Researcher: Which surface of the target does this minibinder cover? The target is a Streptomyces NUDIX hydrolase: MTSVWLPPEEYLATLPKATMYGCLFFTDSEGRPLQLRSSVDPGLWQFPGGNTDPGETPWQTAVRETREETGIVFTGRPRLLATHFLPPGGVWTVSKVGFVFDGGTLTDEELSRIVLDPAEHCEWQVRSMEGWAPALGTATWERLAAVNAARATGVPAYLETTFEVCM

The starting binder is: MELTAEELARQILFQFQFGGSFRDLEKFLAHYIKKQLGDDDKRFRKKFERFKRKLRRGELTFDDLLELLEDMQEAIRRRRR

In silico complex, binder last:
């Protein structure tokens, strides 16, 4: 069977598509993870971060969104803690690939200087892992636990999360 | 069987658990609504502009999202699929 050549843009259109996100994972000096509370969905807690803009790497996204959402200017080098794959599901017709990088430790002074964007987040907290567990759903807990462990071990995690809709 | 507005909101917001922002929500909704309803429902477009203003001011609530999605679904039903 002979392969069929396609012009580059027609060929690219045949390939599976994905978008990306990038986040930074911070703790305080006691190793307690930082999370931000969503303004629109107050039951949701998130790492600083967001979806990539055109032309950005996930690292560039993580740094930019962190500054925009918290005022924290991260100047370290990229250190990956997790990759995160979300296959298409429901209204989301493309995959999503997440990258969680190590933001390191924030001092109490650095935490006190956080300035949130109220359109995105209404509060920030640091809590022990035990404190976070009851506040998170299964997928967000699994990501937090994997990322926190990866910082300790130096071995990045690979995660998958599927979209599910109860009918 | 048609998704309820609450089911649809949950599907949309599921993505925002992981790296999403509400600037991204505005963009997503704009494209989704255009695909589902097009650009020519002036009554709905006024509602969406009001929604976008609330979002940009940090005043948006989950109920605002539900209302918008219910309004969109009603507008679709009026057009006879």
């Amino acid at each position: 069977m002979t392969s069929v050549w396609l012009p580059p843009e027609e060929y690219l259109a045949t390939l599976p598509k994905a978008t990306m996100y990038g986040c930074l994972f911070f703790t305080d000096s006691e190793g307690r993870p930082l999370q931000l509370r969503s303004s629109v969905d107050p039951g949701l807690w998130q790492f600083p971060g967001g979806n990539t803009d055109p032309g950005e790497t996930p690292w560039q996204t993580a740094v930019r969104e962190t500054r925009e959402e918290t005022g924290i200017v991260f100047t370290g080098r990229p250190r990956l803690l997790a990759t995160h794959f979300l296959p298409p599901g429901g209204v989301w017709t493309v995959s999503k690939v997440g990258f969680v990088f190590d933001g390191g430790t924030l001092t109490d002074e650095e935490l006190s200087r956080i300035v949130l964007d109220p359109a995105e987040h209404c509060e920030w907290q640091v809590r022990s892992m035990e404190g976070w567990a009851p506040a998170l759903g299964t997928a967000t807990w699994e990501r937090l636990a994997a990322v926190n462990a990866a910082r300790a071990t130096g071995v990045p995690a690979y995660l998958e999360t599927t979209f599910e809709v109860c009918m | 069987m048609e998704l309820t507005a609450e089911e649809l909101a949950r599907q949309i917001l599921f993505q925002f658990q992981f790296g999403g922002s509400f600037r991204d929500l505005e963009k997503f909704l704009a494209h989704y609504i255009k695909k589902q309803l097009g650009d020519d429902d002036k009554r709905f477009r006024k509602k969406f502009e009001r929604f976008k203003r609330k979002l940009r001011r940090g005043e948006l609530t989950f109920d605002d999202l539900l209302e918008l999605l219910e309004d969109m679904q009603e507008a679709i039903r009026r057009r006879r699929r």

Modeller: It covers a pocket lined by target Tyr21, His84 and Leu86, and loops carrying target Val40, Val91, Trp92 and Glu120. Every structure and binding effect here comes from computation rather than measurement.

Researcher: Would the binder mutation F22N disrupt binding?

Modeller: No, it is predicted to enhance binding. In helix 2, Phe22 rests against target Val40 and Glu120. Asn keeps those contacts and adds hydrogen bonds to the backbone of target Ala119 and Glu120, which probably explains the gain. Binder Arg10 also reaches target Met167. This candidate becomes the parent.

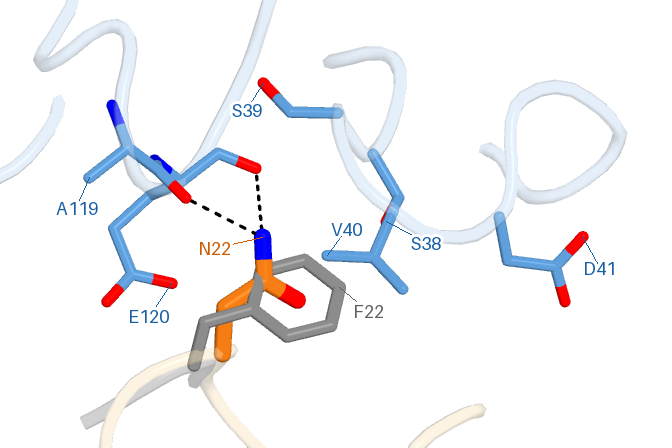
F22N is shown with target Val40, Ala119 and Glu120, the old side chain gray, the new one orange and target residues blue. Here and below, any dashes link polar atoms that lie close in one sampled model; some don't hold up in repeat predictions, and the text doesn't count them.

Researcher: Is the D24R candidate likely to gain or lose affinity?

Modeller: Likely neither; predicted affinity holds. Asp24, in helix 2, hydrogen-bonds to target Asn51. Arg bonds to that residue's backbone and forms a salt bridge with target Asp53, but approaches target Arg64, so attraction and repulsion may cancel. The parent stays.

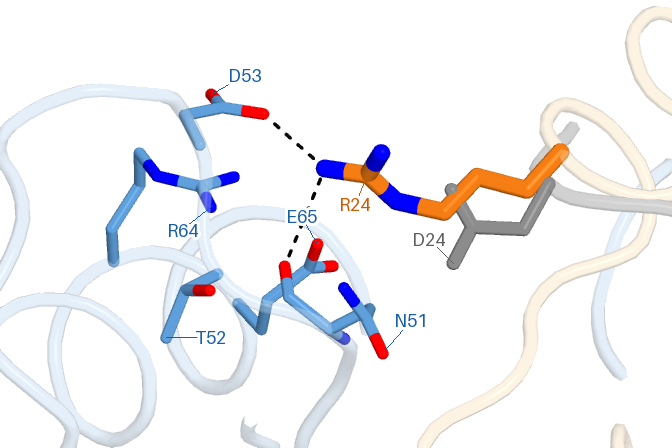
D24R is shown with target Asn51, Asp53 and Arg64.

Researcher: Is F62Y tolerated without loss of affinity?

Modeller: Yes, with computed affinity unchanged. Phe62, in helix 4, only grazes target Val40. With Tyr, their backbones share a hydrogen bond, but the added hydroxyl finds no target partner. The mutation is not kept.

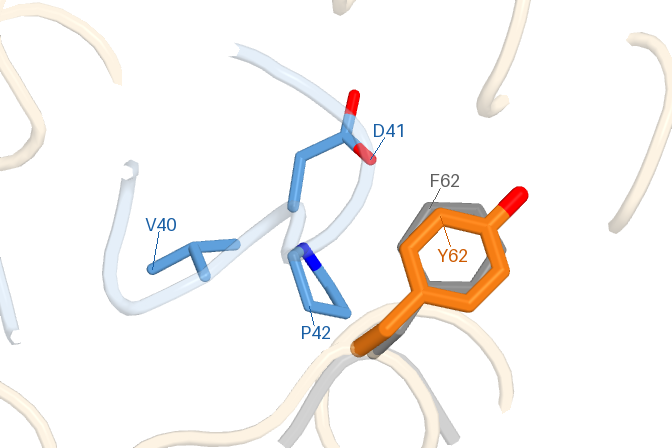
F62Y is shown with target Val40, Asp41 and Pro42.

Researcher: Does binding rise after F18T?

Modeller: No, it is predicted to fall. From a binder loop, Phe18 fills the pocket of target Tyr21, His84, Leu86, Ala139, Thr140 and Arg143. Thr reaches only Leu86 and loses the backbone hydrogen bond to target Lys96. It seems too small for this space, so Phe stays.

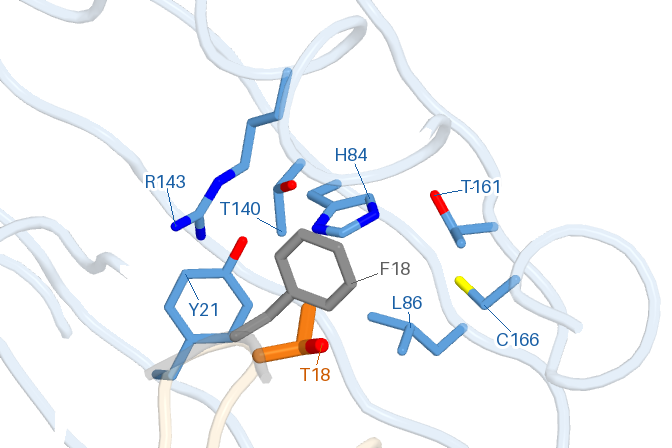
F18T is shown with target Tyr21, His84, Leu86 and Arg143.

Researcher: If G58F went into the binder, would the complex be more or less stable?

Modeller: Less stable, by prediction. Gly58, in a binder loop, just brushes target Pro118 and Ala119, whereas Phe lies against both. The added contact doesn't explain the loss; perhaps the loop needs glycine's backbone freedom.

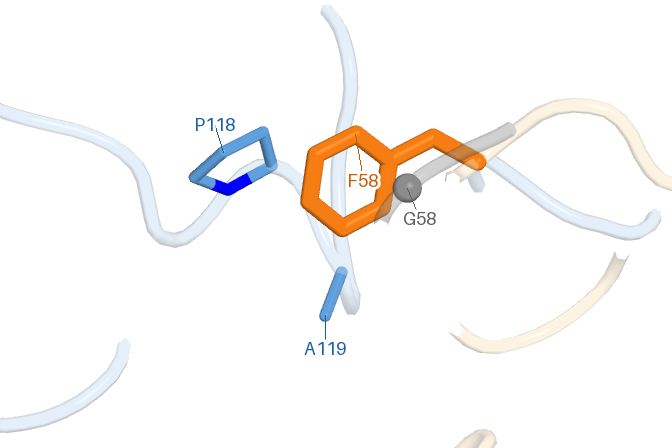
G58F is shown with target Pro118 and Ala119.

Researcher: Would G19A disrupt binding?

Modeller: No, modelled binding looks undisturbed. The binder's loop backbone at Gly19 hydrogen-bonds to target Gly50 and Asn51. Ala loses the Asn51 bond but touches target Tyr21, while binder Phe18 shifts its backbone bond from target Lys96 to Arg143. It looks like an even trade, and the parent stays.

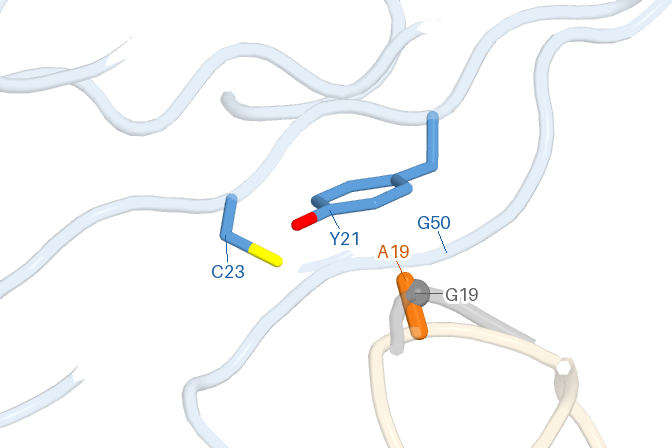
G19A is shown with target Tyr21 and Gly50.

Researcher: Assess whether G58I is likely to gain or lose affinity.

Modeller: It is expected to lose a great deal. Like Phe, Ile presses on target Pro118 and Ala119, which Gly hardly meets. It is smaller than Phe yet fares worse, suggesting that branching next to the backbone particularly strains this loop.

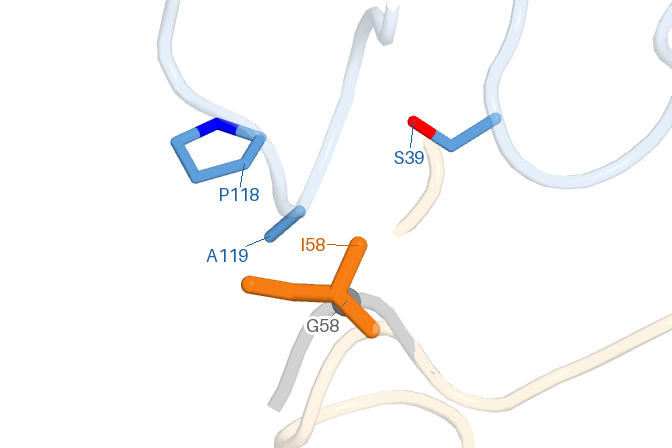
G58I is shown with target Ser39, Pro118 and Ala119.

Researcher: Can the parent take F62E without losing affinity?

Modeller: Yes, predicted affinity is unchanged. Glu gives up Phe's faint contact with target Val40 and sits near the like charge of target Asp41, apparently at little cost. Phe may contribute little here, though the parent retains it.

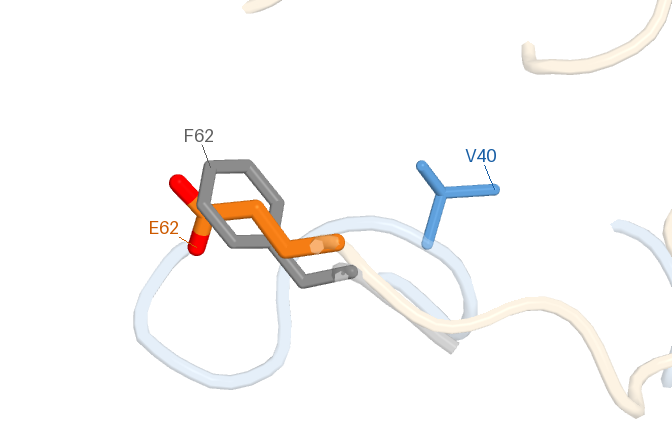
F62E is shown with target Val40.

Researcher: Determine whether binding rises after N22D.

Modeller: No, computed binding falls. Asp still contacts target Val40 and Glu120, but loses Asn's side-chain hydrogen bonds to the backbone of target Ala119 and Glu120. It lacks the amide's donor and brings negative charge near Glu120, both plausible penalties. Asn stays.

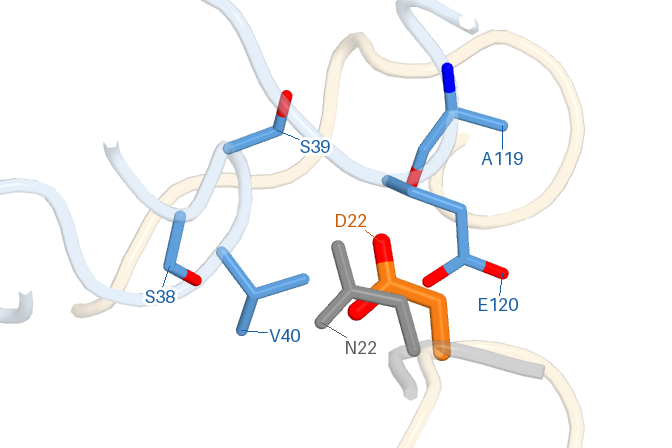
N22D is shown with target Val40, Ala119 and Glu120.

Researcher: With Q15R, would the complex be more or less stable?

Modeller: About equally stable in the prediction. Gln15, in helix 1, lies against target Trp92 and Lys96. Arg keeps both, touches target Ser95 and hydrogen-bonds to the backbone of target Val94. However, binder Phe28 and Tyr32 lose contact with target Val91, possibly offsetting that. The parent stays.

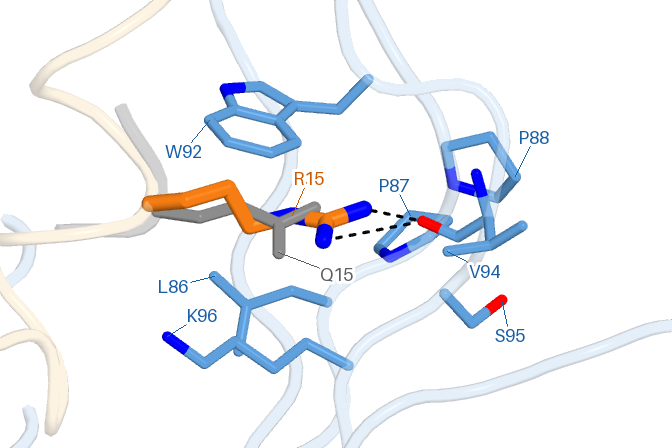
Q15R is shown with target Trp92, Val94, Ser95 and Lys96.

Researcher: Would N22S disrupt binding?

Modeller: No, predicted binding holds. Ser loses Asn's packing against target Val40 and Glu120, yet still hydrogen-bonds to Glu120 and the backbone of target Ala119. This suggests that a small, neutral donor is what suits the position. The parent keeps Asn.

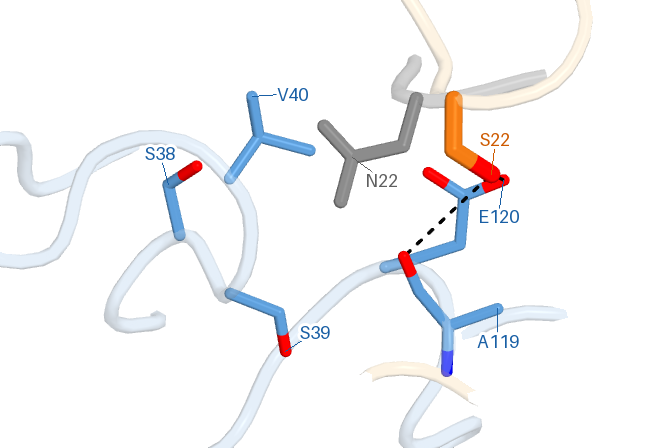
N22S is shown with target Val40, Ala119 and Glu120.

Researcher: Is the Q15H candidate likely to gain or lose affinity?

Modeller: Neither is expected. His preserves Gln's contacts with target Trp92 and Lys96, including the bond from its own backbone to Lys96. An added hydrogen bond to that lysine brings no evident benefit, so Gln stays.

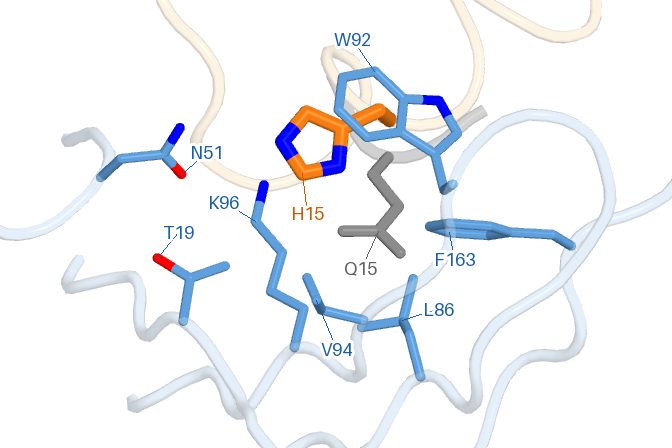
Q15H is shown with target Trp92 and Lys96.

Researcher: Is G58W tolerated without loss of affinity?

Modeller: No, modelled affinity is lost. Trp turns Gly's glancing contact with target Pro118 and Ala119 into fuller packing, again to no advantage. That fits a loop needing flexibility or clearance, and Gly stays.

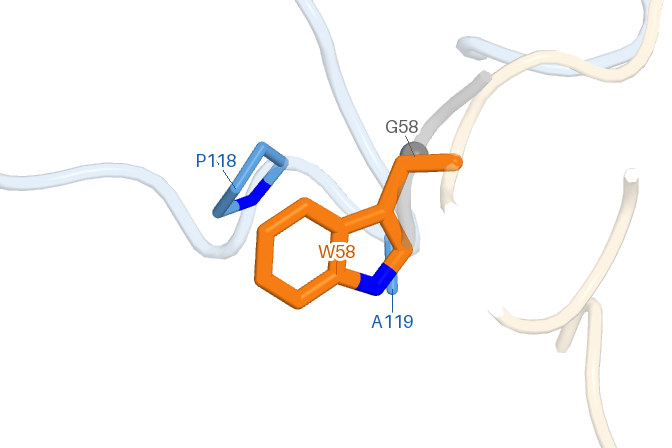
G58W is shown with target Pro118 and Ala119.

Researcher: Does binding rise after Q11D?

Modeller: No, it is predicted to stay flat. Gln11, in helix 1, contacts target Gly90, Val91, Trp92 and Phe163. Asp retains only the hydrogen bond to Val91's backbone. The contacts don't explain why so little changes, unless that bond is the useful part. The parent stays.

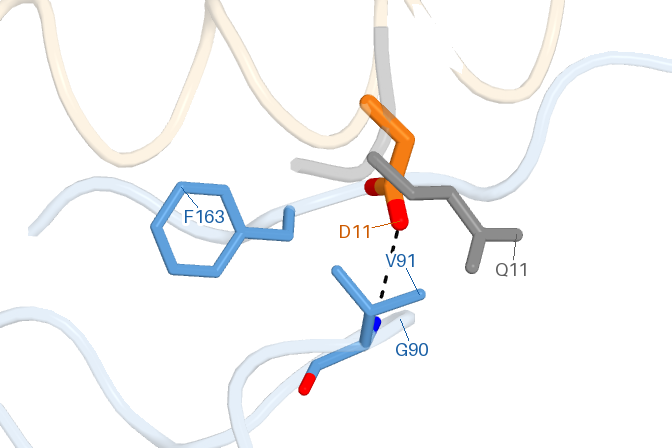
Q11D is shown with target Gly90, Val91 and Phe163.

Researcher: If F62L went in, would the complex be more or less stable?

Modeller: More stable, as computed. Where Phe only skims target Val40, Leu settles against both Val40 and Asp41. Its compact, nonpolar side chain probably fits this target loop better than a ring or a carboxylate does. This candidate becomes the parent.

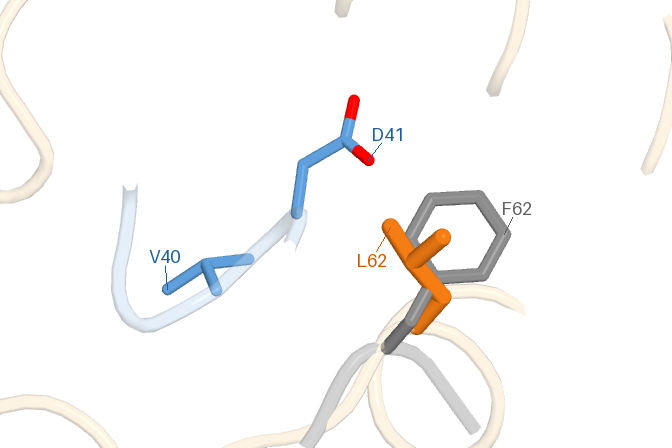
F62L is shown with target Val40 and Asp41.

Researcher: Would L60M disrupt binding?

Modeller: Yes, predicted binding weakens. At this binder loop position, Met touches target Val40 just as Leu does, but binder Leu62 loses its contacts with target Val40 and Asp41. The longer side chain may displace its neighbour, and the mutation is dropped.

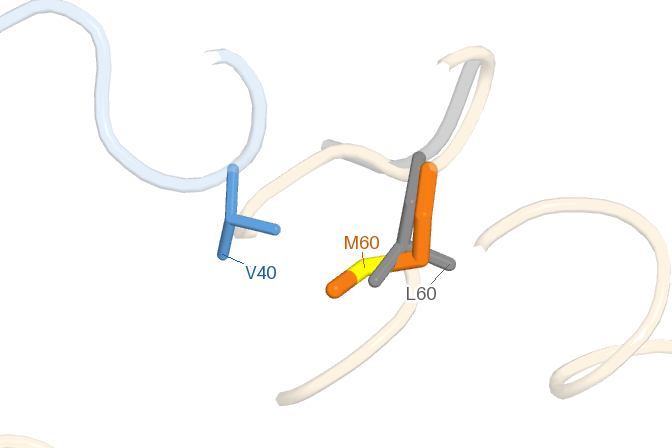
L60M is shown with target Val40.

Researcher: Which design is best overall?

Modeller: F22N+F62L, predicted to bind far better than the start, with a confidently modelled interface. Its sequence is: MELTAEELARQILFQFQFGGSNRDLEKFLAHYIKKQLGDDDKRFRKKFERFKRKLRRGELTLDDLLELLEDMQEAIRRRRR

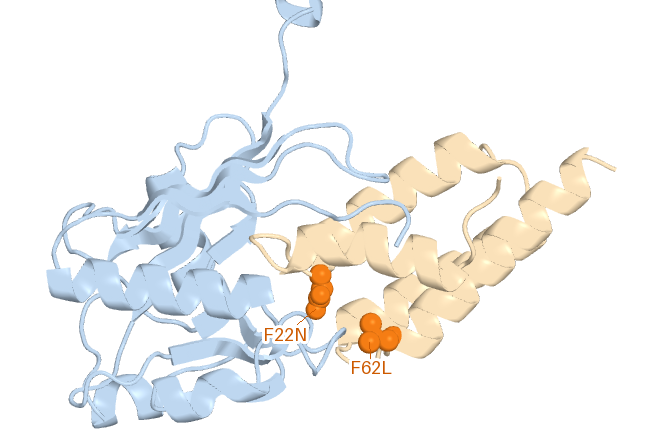
The whole final complex is shown with the target pale blue, the binder pale orange and the F22N+F62L side chains as orange spheres.

Researcher: What does this target want from a binder?

Modeller: The predictions favor a large hydrophobic side chain, here Phe, at binder position 18 to fill the pocket around target Tyr21 and Leu86. At 22 they favor a neutral donor, Asn or Ser, facing target Ala119 and Glu120. Leu suits both 60 and 62, against target Val40, and Gly suits 58.

Binder Phe14 also covers target Thr161 to Phe163, and binder Phe16 and Phe28 meet target Trp92, though no candidate tests them. Binder positions 11, 15, 19 and 24 accept the mutations tried without predicted gain.

The predictions argue against shrinking Phe18 to Thr, negative charge at 22, Met at 60, and bulky or especially beta-branched side chains at 58. Extra contact alone is a poor guide: it seems to help only when the chemistry matches and neighbouring contacts survive.